The target is a VWFA (von Willebrand factor A) domain-containing protein from Cyanophyceae, or possibly one domain of it. The site is a mostly helical surface formed by the start of its chain, a central stretch and a segment near its end.

Target sequence: MSDRLKSYDIAILLDRSGSMVIEDCPNSKSRWDYARENVEAVAARANKLDSDGITVVVFGSQVKVYENTTPAKIQDIYDQVEPIGNTATDAALQAILTPEWFQGRRVGTAKPMIIIVFTDGKPNDQDALEKVIVNAANSIEKDEDLGISFVQVGYDKGASDFLAHLDDELIGKAKFDIVDTKSMEELEEIGVIGLLNAALDD

The binder is a nanobody, with framework regions supporting the loops CDR1, CDR2 and CDR3.

Starting sequence: EVKLVESGGGLVQPGGSLRLSCAASGSILRFPFIGWYRQTPGKQRDLVADIERNGNTIYGDSVKGRFTISRDNTKNTVYLQMNSLKPEDTAVYYCYGFAAGSREYWGQGTQVTVSS

Computed backbone of the complex, before any changes:
């Protein structure tokens, strides 16, 4: 795969909202289980890349960060966490896009980052999410410092419309186009490596 | 429980070719990726090649251009075509599948020996 991926930190933001129990994904999987399969595959690929490891952020009404997550730890997360609550996507991003990370990018002590967001719905606060993303895009020095790929699980039209809006509107407000969106059909076509490369090349 | 069974190993001269097969007792599409590792005595298992559910492939640096992974989903079989074989390709070759729940499936291994 791309040698560039070896130099990136990889983070997954995993939506745990209540609607993730809906079984409308391929092979009649729940959105939660569909996301699990892809999260496990990303973690397994990251273990083969020369990276510092994978961070998983589980977000609903609250946000929890799991650092240095292995495929085995994904199983532990799924054993302990059930889909419930709201969708605090802005807070999930803020938990890993910290002032310390931005400073580290400027001075060369932090690796550039790829963020993959698995979500089935609109965020609680769409404006807050846009502000977090625009601020991040305006705070990095290079386009390649940060890539965010949203993968929509399920078929919620409101979520689709919001993600399309987000992708389109950043171009007019941010220094860099750091956001990419993928449907489940697109993810099935490009695979896990394709998803990571797309986040890298936005 | 899916079982992975390798076949096709053997003794071959340098520059020769060999084709390994891995037969699965169930659908290989259950694996986000499935493929081949190899191990020489006293060393860790090294990735040779794997194939994702969507058909994307990865190769280890030492085998790129010489080995080709492929599959037949109707026969639930994964193949490794090994060309231009070298003595350093001598190893036990294991079929490997990664599945949901972070489960790892390994075959019993098949010996490949490249010697004049």
């Amino acid at each position: 795969m791309s040698d560039r991926l070896k130099s990136y930190d990889i983070a997954i933001l995993l939506d745990r909202s209540g609607s993730m129990v809906i079984e409308d994904c391929p092979n009649s999987k729940s959105r939660w289980d569909y996301a699990r399969e892809n999260v496990e595959a990303v973690a397994a690929r990251a273990n083969k890349l020369d990276s510092d490891g994978i961070t998983v952020v589980v977000f609903g009404s609250q946000v929890k960060v799991y650092e240095n997550t292995t495929p085995a730890k994904i199983q532990d997360i799924y054993d302990q966490v059930e889909p419930i609550g709201n969708t605090a996507t802005d807070a999930a991003l803020q938990a890993i896009l910290t002032p310390e990370w931005f400073q580290g990018r400027r001075v060369g002590t932090a690796k550039p980052m790829i963020i993959i967001v698995f979500t089935d719905g609109k965020p609680n606060d769409q404006d807050a999410l846009e502000k977090v993303i625009v601020n991040a895009a305006n705070s990095i020095e290079k386009d390649e410092d940060l890539g965010i790929s949203f993968v929509q699980v399920g078929y919620d039209k409101g979520a689709s419309d919001f993600l399309a809006h987000l992708d389109d509107e950043l171009i007019g407000k941010a220094k860099f186009d750091i956001v990419d969106t993928k449907s489940m059909e697109e993810l099935e076509e490009i695979g896990v490596i394709g998803l990571l490369n797309a986040a890298l090349d936005d | 429980e899916v079982k992975l069974v390798e076949s096709g190993g053997g003794l071959v001269q340098p520059g020769g070719s060999l084709r390994l097969s891995c037969a699965a007792s169930g659908s290989i599409l259950r694996f986000p990726f499935i493929g081949w590792y190899r191990q020489t005595p006293g060393k860790q298992r090294d990735l040779v090649a794997d194939i994702e559910r969507n058909g994307n492939t990865i190769y280890g640096d030492s085998v790129k251009g010489r080995f080709t992974i492929s599959r037949d989903n109707t026969k639930n079989t994964v193949y490794l075509q090994m060309n231009s074989l070298k003595p350093e390709d001598t190893a036990v070759y294991y079929c490997y599948g990664f599945a949901a729940g972070s489960r790892e499936y390994w075959g019993q291994g098949t010996q490949v020996t490249v010697s004049s």

Residues are numbered sequentially along each chain, not by an antibody scheme. Every structure and outcome here is computed, and none has been checked by experiment.

At the start, the binder's CDR1 and CDR3 lie along the target helix running from E37 to K48. CDR2 reaches that helix too, as well as the target's E189 to I193. Each step changes the working design, meaning the best so far.

## Step 1: P32F and N54G

Should P32F and N54G go into an affinity-maturation round?

Result: Yes; they are predicted to boost binding, and both enter the working design.

In CDR1, proline rests on the target's A41 alone, whereas the larger phenylalanine also covers E37 and N38. In CDR2, glycine gives up asparagine's hydrogen bonds to the target backbone at E189 and I190. Nearby, the binder's E52 gains a backbone partner in G194, and its R53 pairs with E188, though some CDR3 contact with the target's P71 disappears. Broader coverage and a better-seated CDR2 may both contribute.

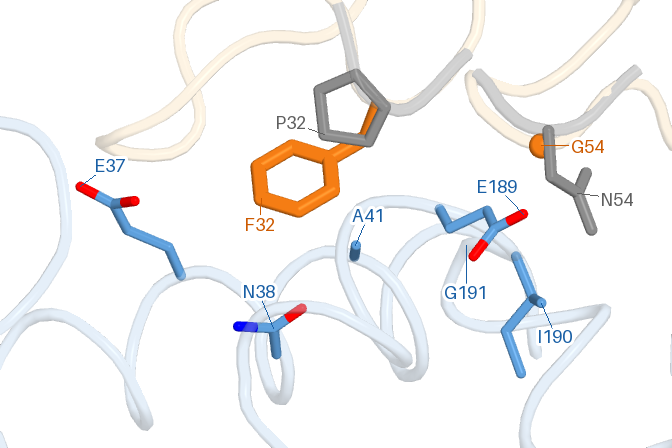
P32F and N54G, with old side chains gray, new ones orange, and the target's E37, N38, A41 and E189 to G191 blue. Dashes in these pictures mark polar contacts in a single prediction; the text counts only contacts that most of the models share.

## Step 2: F32Y and F33P

Would F32Y and F33P make the binder worse or better at binding?

Result: Far worse, the prediction says.

No reliable binding arrangement emerges, so new contacts are unknown. Tyrosine adds a hydroxyl to the ring over the target's A41, while proline removes the neighbouring ring that leans on R45 and constrains CDR1. Either could be responsible.

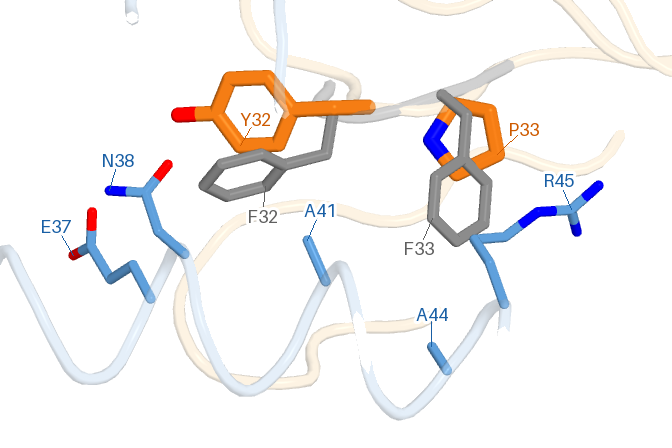
F32Y and F33P beside the target's E37, N38, A41, A44 and R45.

## Step 3: F32G and D50S

Does the variant with F32G and D50S lose affinity?

Result: Yes, predicted affinity falls sharply.

The variant cannot be placed on the target with any certainty. Glycine has no side chain to cover the target's E37, N38 and A41, and serine lacks the charge for CDR2's salt bridge to R45. Both losses plausibly matter.

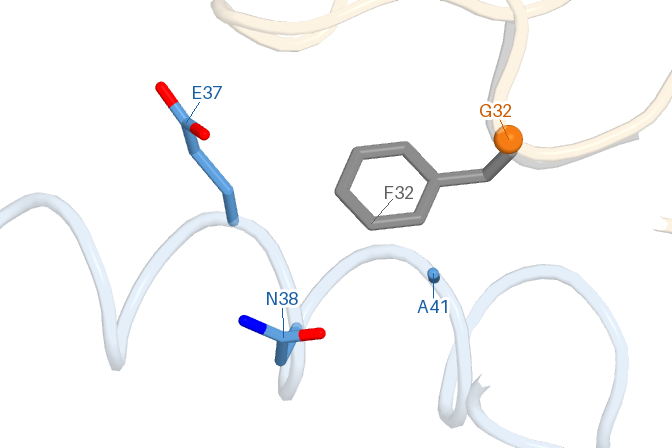
F32G beside the target's E37, N38 and A41.

## Step 4: E52Q and A100S

Do E52Q and A100S make the binder stickier?

Result: No, it is expected to be much less sticky.

The binder's E52, in CDR2, hydrogen-bonds to the target backbone from V192 to G194. A carboxylate suits backbone NH groups, and neutral glutamine may be a poor substitute. Serine also adds polarity where CDR3's A100 meets the target's E37. The modelled complex is too uncertain to test either idea.

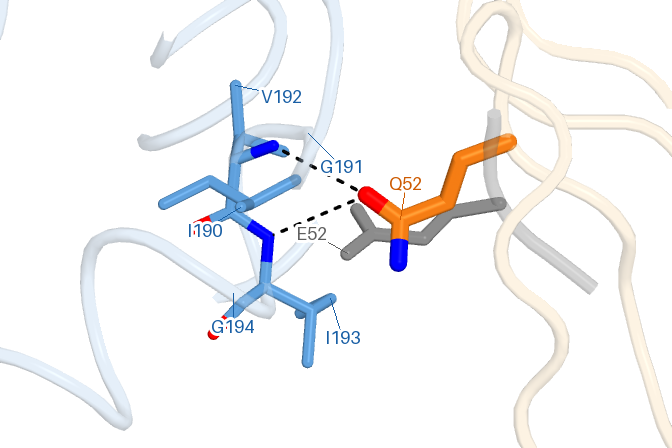
E52Q beside the target's I190 to G194.

## Step 5: F32K and G54F

Do F32K and G54F favour or disfavour binding?

Result: They disfavour predicted binding.

Lysine forms salt bridges with the target's E37 and E188 but abandons N38 and A41. Phenylalanine at 54 settles against the target's E189, while CDR3 loses contacts with E37 and E40. The new charge pairs apparently fail to offset the other changes.

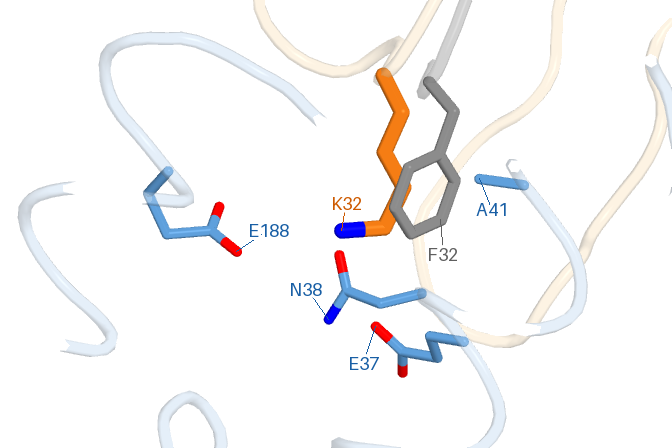
F32K beside the target's E37, N38, A41 and E188.

## Step 6: F33D and F98E

True or false: F33D and F98E change binding very little.

Result: False; computed binding deteriorates badly.

The binder's F33 lies against the target's R45, and F98, in CDR3, covers E40, A41 and A44. With acids replacing both rings, no dependable complex appears. The target's alanines offer a charge no partner, and E40 may repel the new glutamate.

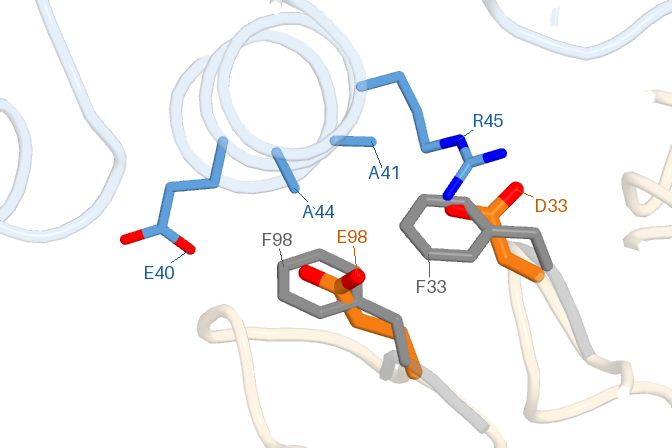
F33D and F98E beside the target's E40, A41, A44 and R45.

## Step 7: G54K and G101Y

Are G54K and G101Y worth taking into affinity maturation?

Result: No; they are predicted to undermine binding severely.

Both glycines only brush the target, G54 near E189 to G191 and CDR3's G101 near E37 and E40. The variant's position is unresolved, so contacts offer no explanation. These loops may need glycine's small size or flexibility.

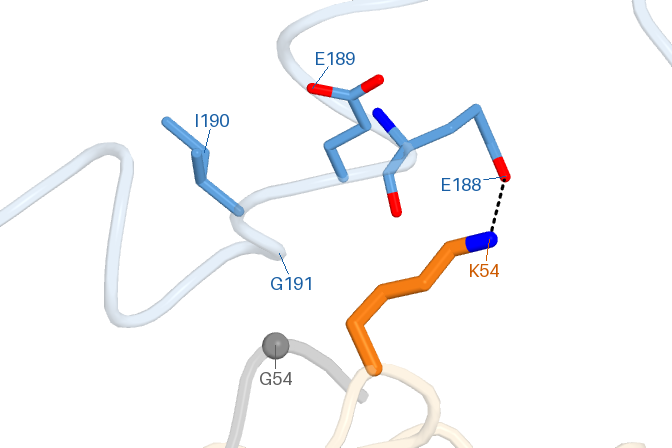
G54K beside the target's E188 to G191.

## Step 8: G54R and I58T

Would G54R and I58T leave the binder better or worse off?

Result: Much worse off in predicted binding.

Arginine forms a salt bridge with the target's E188, but the binder's R53 loses its own bridge to that residue. Threonine, in CDR2, touches the target's M1 instead of R45. The whole binder shifts, and its E52 loses the hydrogen bond to G194. The added charge may simply displace an existing interaction.

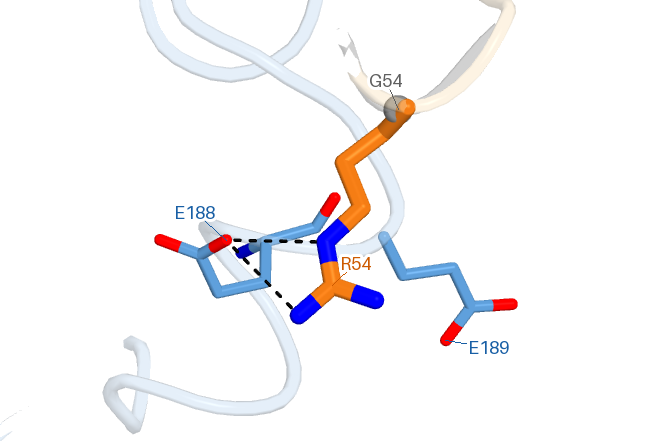
G54R beside the target's E188 and E189.

## Step 9: F32G and A100H

Do F32G and A100H cost the binder affinity?

Result: Yes, a great deal of computed affinity is lost.

Glycine again strips away the ring covering the target's E37, N38 and A41, and histidine adds bulk beside E37. The prediction finds no convincing fit. A second setback with F32G suggests the ring matters, though the swap is never tested alone.

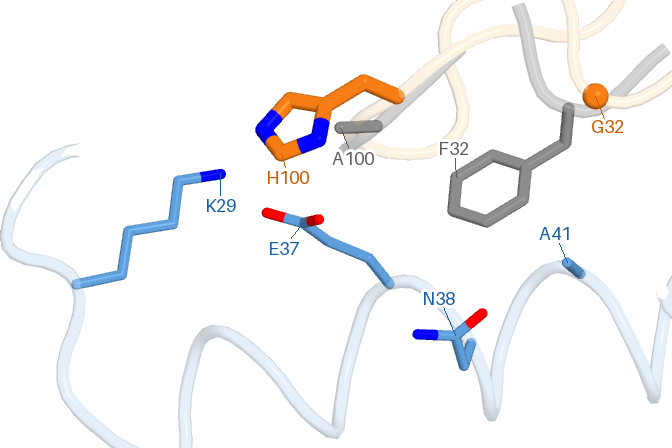
F32G and A100H beside the target's K29, E37, N38 and A41.

## Step 10: F32Y and F33D

Is the binder stickier with F32Y and F33D?

Result: No, it is modelled as far less sticky.

Aspartate might seem a natural partner for the target's R45, yet no trustworthy arrangement forms. Losing the nonpolar surface of the binder's F33 could explain this. Since F32Y again comes with a drastic neighbouring swap, tyrosine's own effect stays unknown.

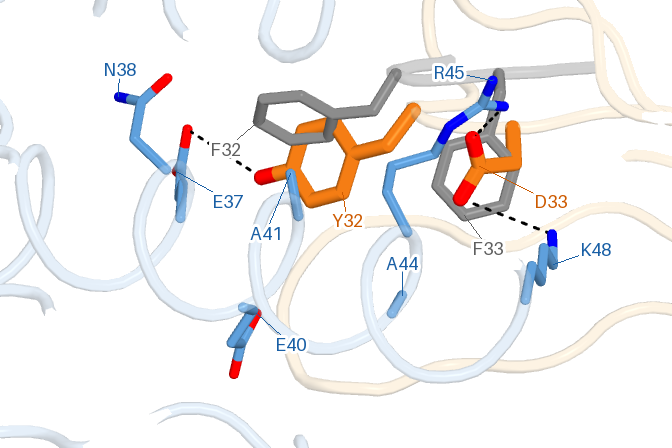
F32Y and F33D beside the target's E37, N38, A41 and R45.

## Step 11: F32R and S102N

Do F32R and S102N work for or against binding?

Result: Strongly against it, in the prediction.

Arginine keeps contact with the target's A41, forms a salt bridge with E37 and hydrogen-bonds to N38. In CDR3, however, asparagine merely touches the target's E40, losing serine's hydrogen bonds, and the binder's F98 loses E40 too. Polar gains at 32 seem insufficient, although the CDR3 changes may share the blame.

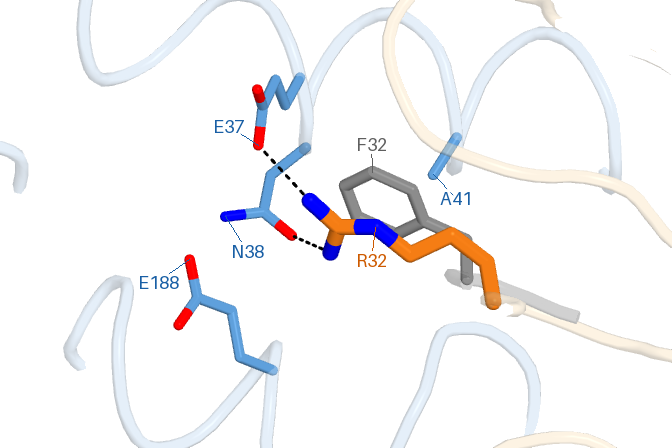
F32R beside the target's E37, N38, A41 and E188.

## Step 12: I58V and F98L

True or false: I58V and F98L leave binding much as it is.

Result: False; expected binding weakens greatly.

Both swaps stay hydrophobic but shrink the side chain, and the complex becomes too uncertain to read. Valine may fall short of the target's R45, and leucine lacks a flat face to lay across E40, A41 and A44.

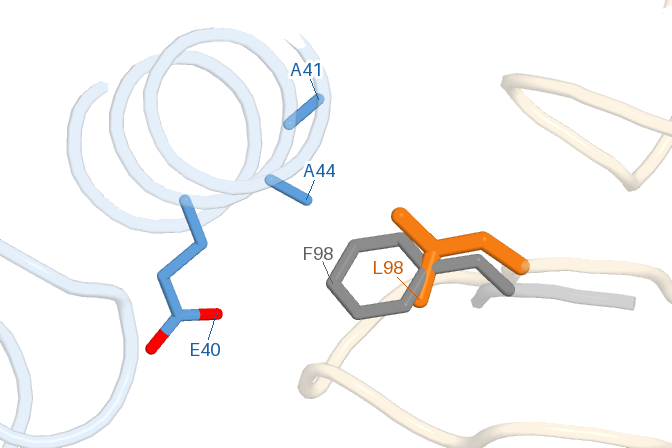
F98L beside the target's E40, A41 and A44.

## Step 13: F33M and I58T

Should F33M and I58T join the maturation round?

Result: No; they are expected to weaken binding.

Methionine retains the target's R45 and adds A44. Threonine leaves R45 and hydrogen-bonds to the target's S2, while the binder's E52 loses its bond to the V192 backbone. As in step 8, threonine may be too short and polar for this spot.

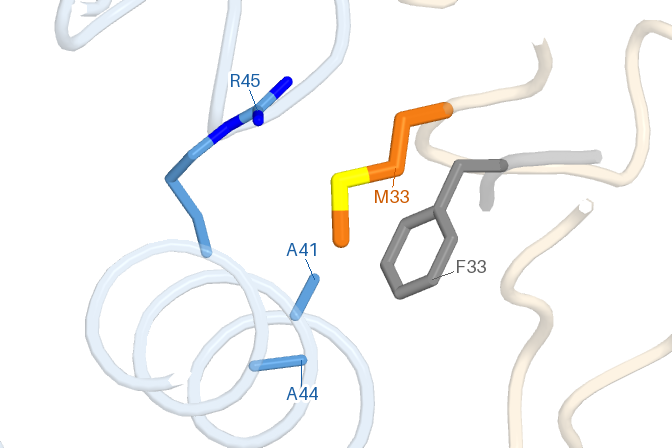
F33M beside the target's A41, A44 and R45.

## Step 14: I58L and F98Y

Would I58L and F98Y make binding worse or better?

Result: Far better, as predicted, and both enter the working design.

Leucine keeps the target's R45 and also reaches nonpolar L49. Tyrosine preserves the ring over A41 and A44 and hydrogen-bonds to the backbone of E40, presumably through its hydroxyl. The binder's S102 loses a hydrogen bond to E40, but its F32 and F33 gain the target's V192 and I193, respectively. The pair seems to tighten the fit, though the credit cannot be divided.

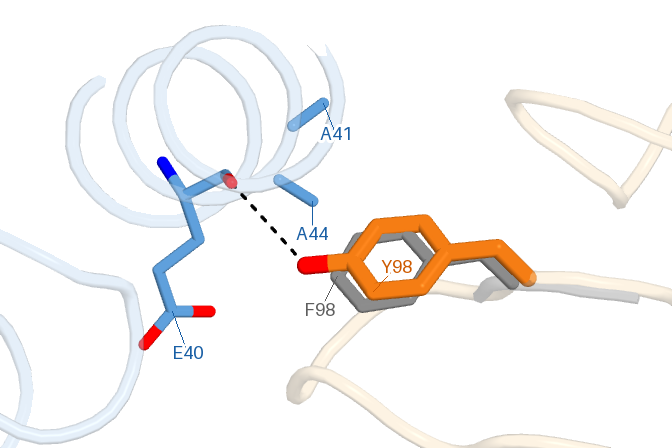
F98Y beside the target's E40, A41 and A44.

## Step 15: D50Q and Y96D

Does affinity drop with D50Q and Y96D?

Result: Yes, the predicted drop is large.

Glutamine reduces the salt bridge with the target's R45 to a hydrogen bond, which probably holds less well. Position 96, at the base of CDR3, makes no consistent target contact before or after, but an acid there could disturb the loop's support.

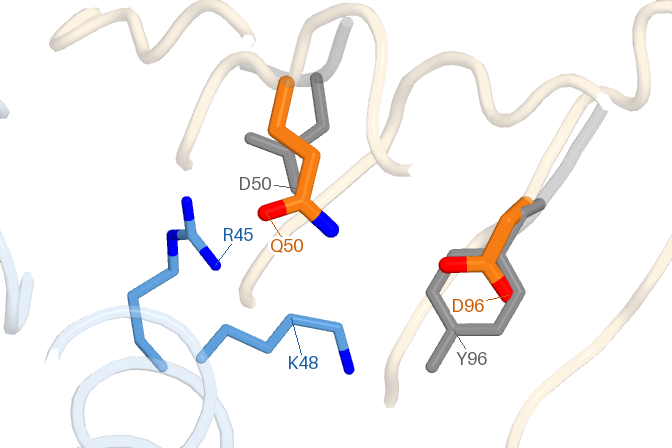
D50Q and Y96D with the target's R45 and K48.

## Step 16: F32R and Y96I

Do F32R and Y96I help the binder stick?

Result: No, it is computed to be far less sticky.

Arginine pairs with the target's E37 and E188 and hydrogen-bonds to N38, but gives up A41 and V192. The binder's F33 loses V192 and I193, and its R53 loses the E188 bridge. Lost nonpolar contact is a likely cause, although isoleucine at 96, with no lasting target contact, could act indirectly.

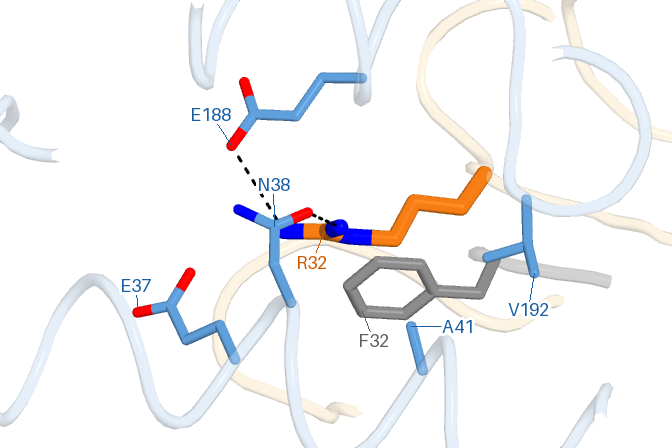
F32R beside the target's E37, N38, A41, E188 and V192.

## Step 17: G54N and Y98F

Is binding favoured or disfavoured by G54N and Y98F?

Result: Predicted binding is heavily disfavoured.

Both swaps restore starting residues. Asparagine regains its hydrogen bonds to the target backbone at E189 and I190, while phenylalanine loses the one to E40. The binder's F32 and F33 both lose V192, and F33 loses I193. This suggests that G54, Y98 or both help seat CDR1.

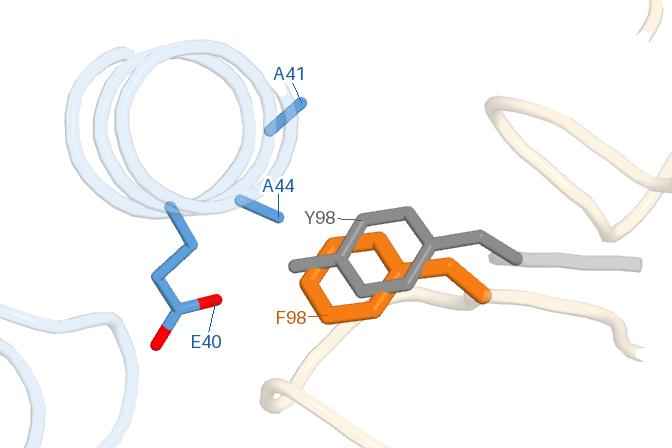
Y98F beside the target's E40, A41 and A44.

## What this target wants

The best design comes from step 14 and carries P32F, N54G, I58L and F98Y. Its modelled interface is confident, and its predicted binding is far better than at the start.

Final sequence: EVKLVESGGGLVQPGGSLRLSCAASGSILRFFFIGWYRQTPGKQRDLVADIERGGNTLYGDSVKGRFTISRDNTKNTVYLQMNSLKPEDTAVYYCYGYAAGSREYWGQGTQVTVSS

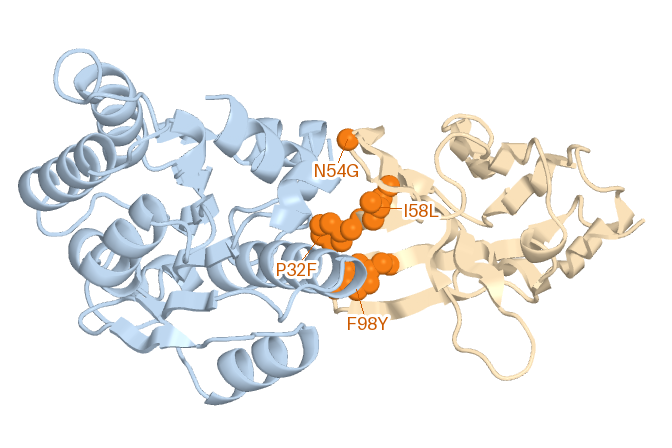
The whole final complex, with the target pale blue, the binder pale orange and side chains that differ from the start as orange spheres.

Because the swaps come in pairs, lessons about single positions are inferences. The predictions favour aromatic rings along the target's central helix: the binder's F32 and F33 link the A41 region to V192 and I193, while Y98 covers A41 and A44 and bonds to the E40 backbone. They also favour leucine at 58, reaching the target's R45 and L49.

Around these, the predictions favour keeping the binder's acidic D50 against R45, its E52 against the V192 to G194 backbone, and its R53 paired with E188. Glycine at 54 and the small A100, G101 and S102 appear best left alone, as does Y96.

The changes to avoid, on these predictions, are trading the rings for charged or smaller residues, neutralising D50 or E52, shortening the side chain at 58 and adding bulk at 54. Although the target offers several acids, extra salt bridges to them never yield a better predicted binder when they come from lysine or arginine at 32 or 54.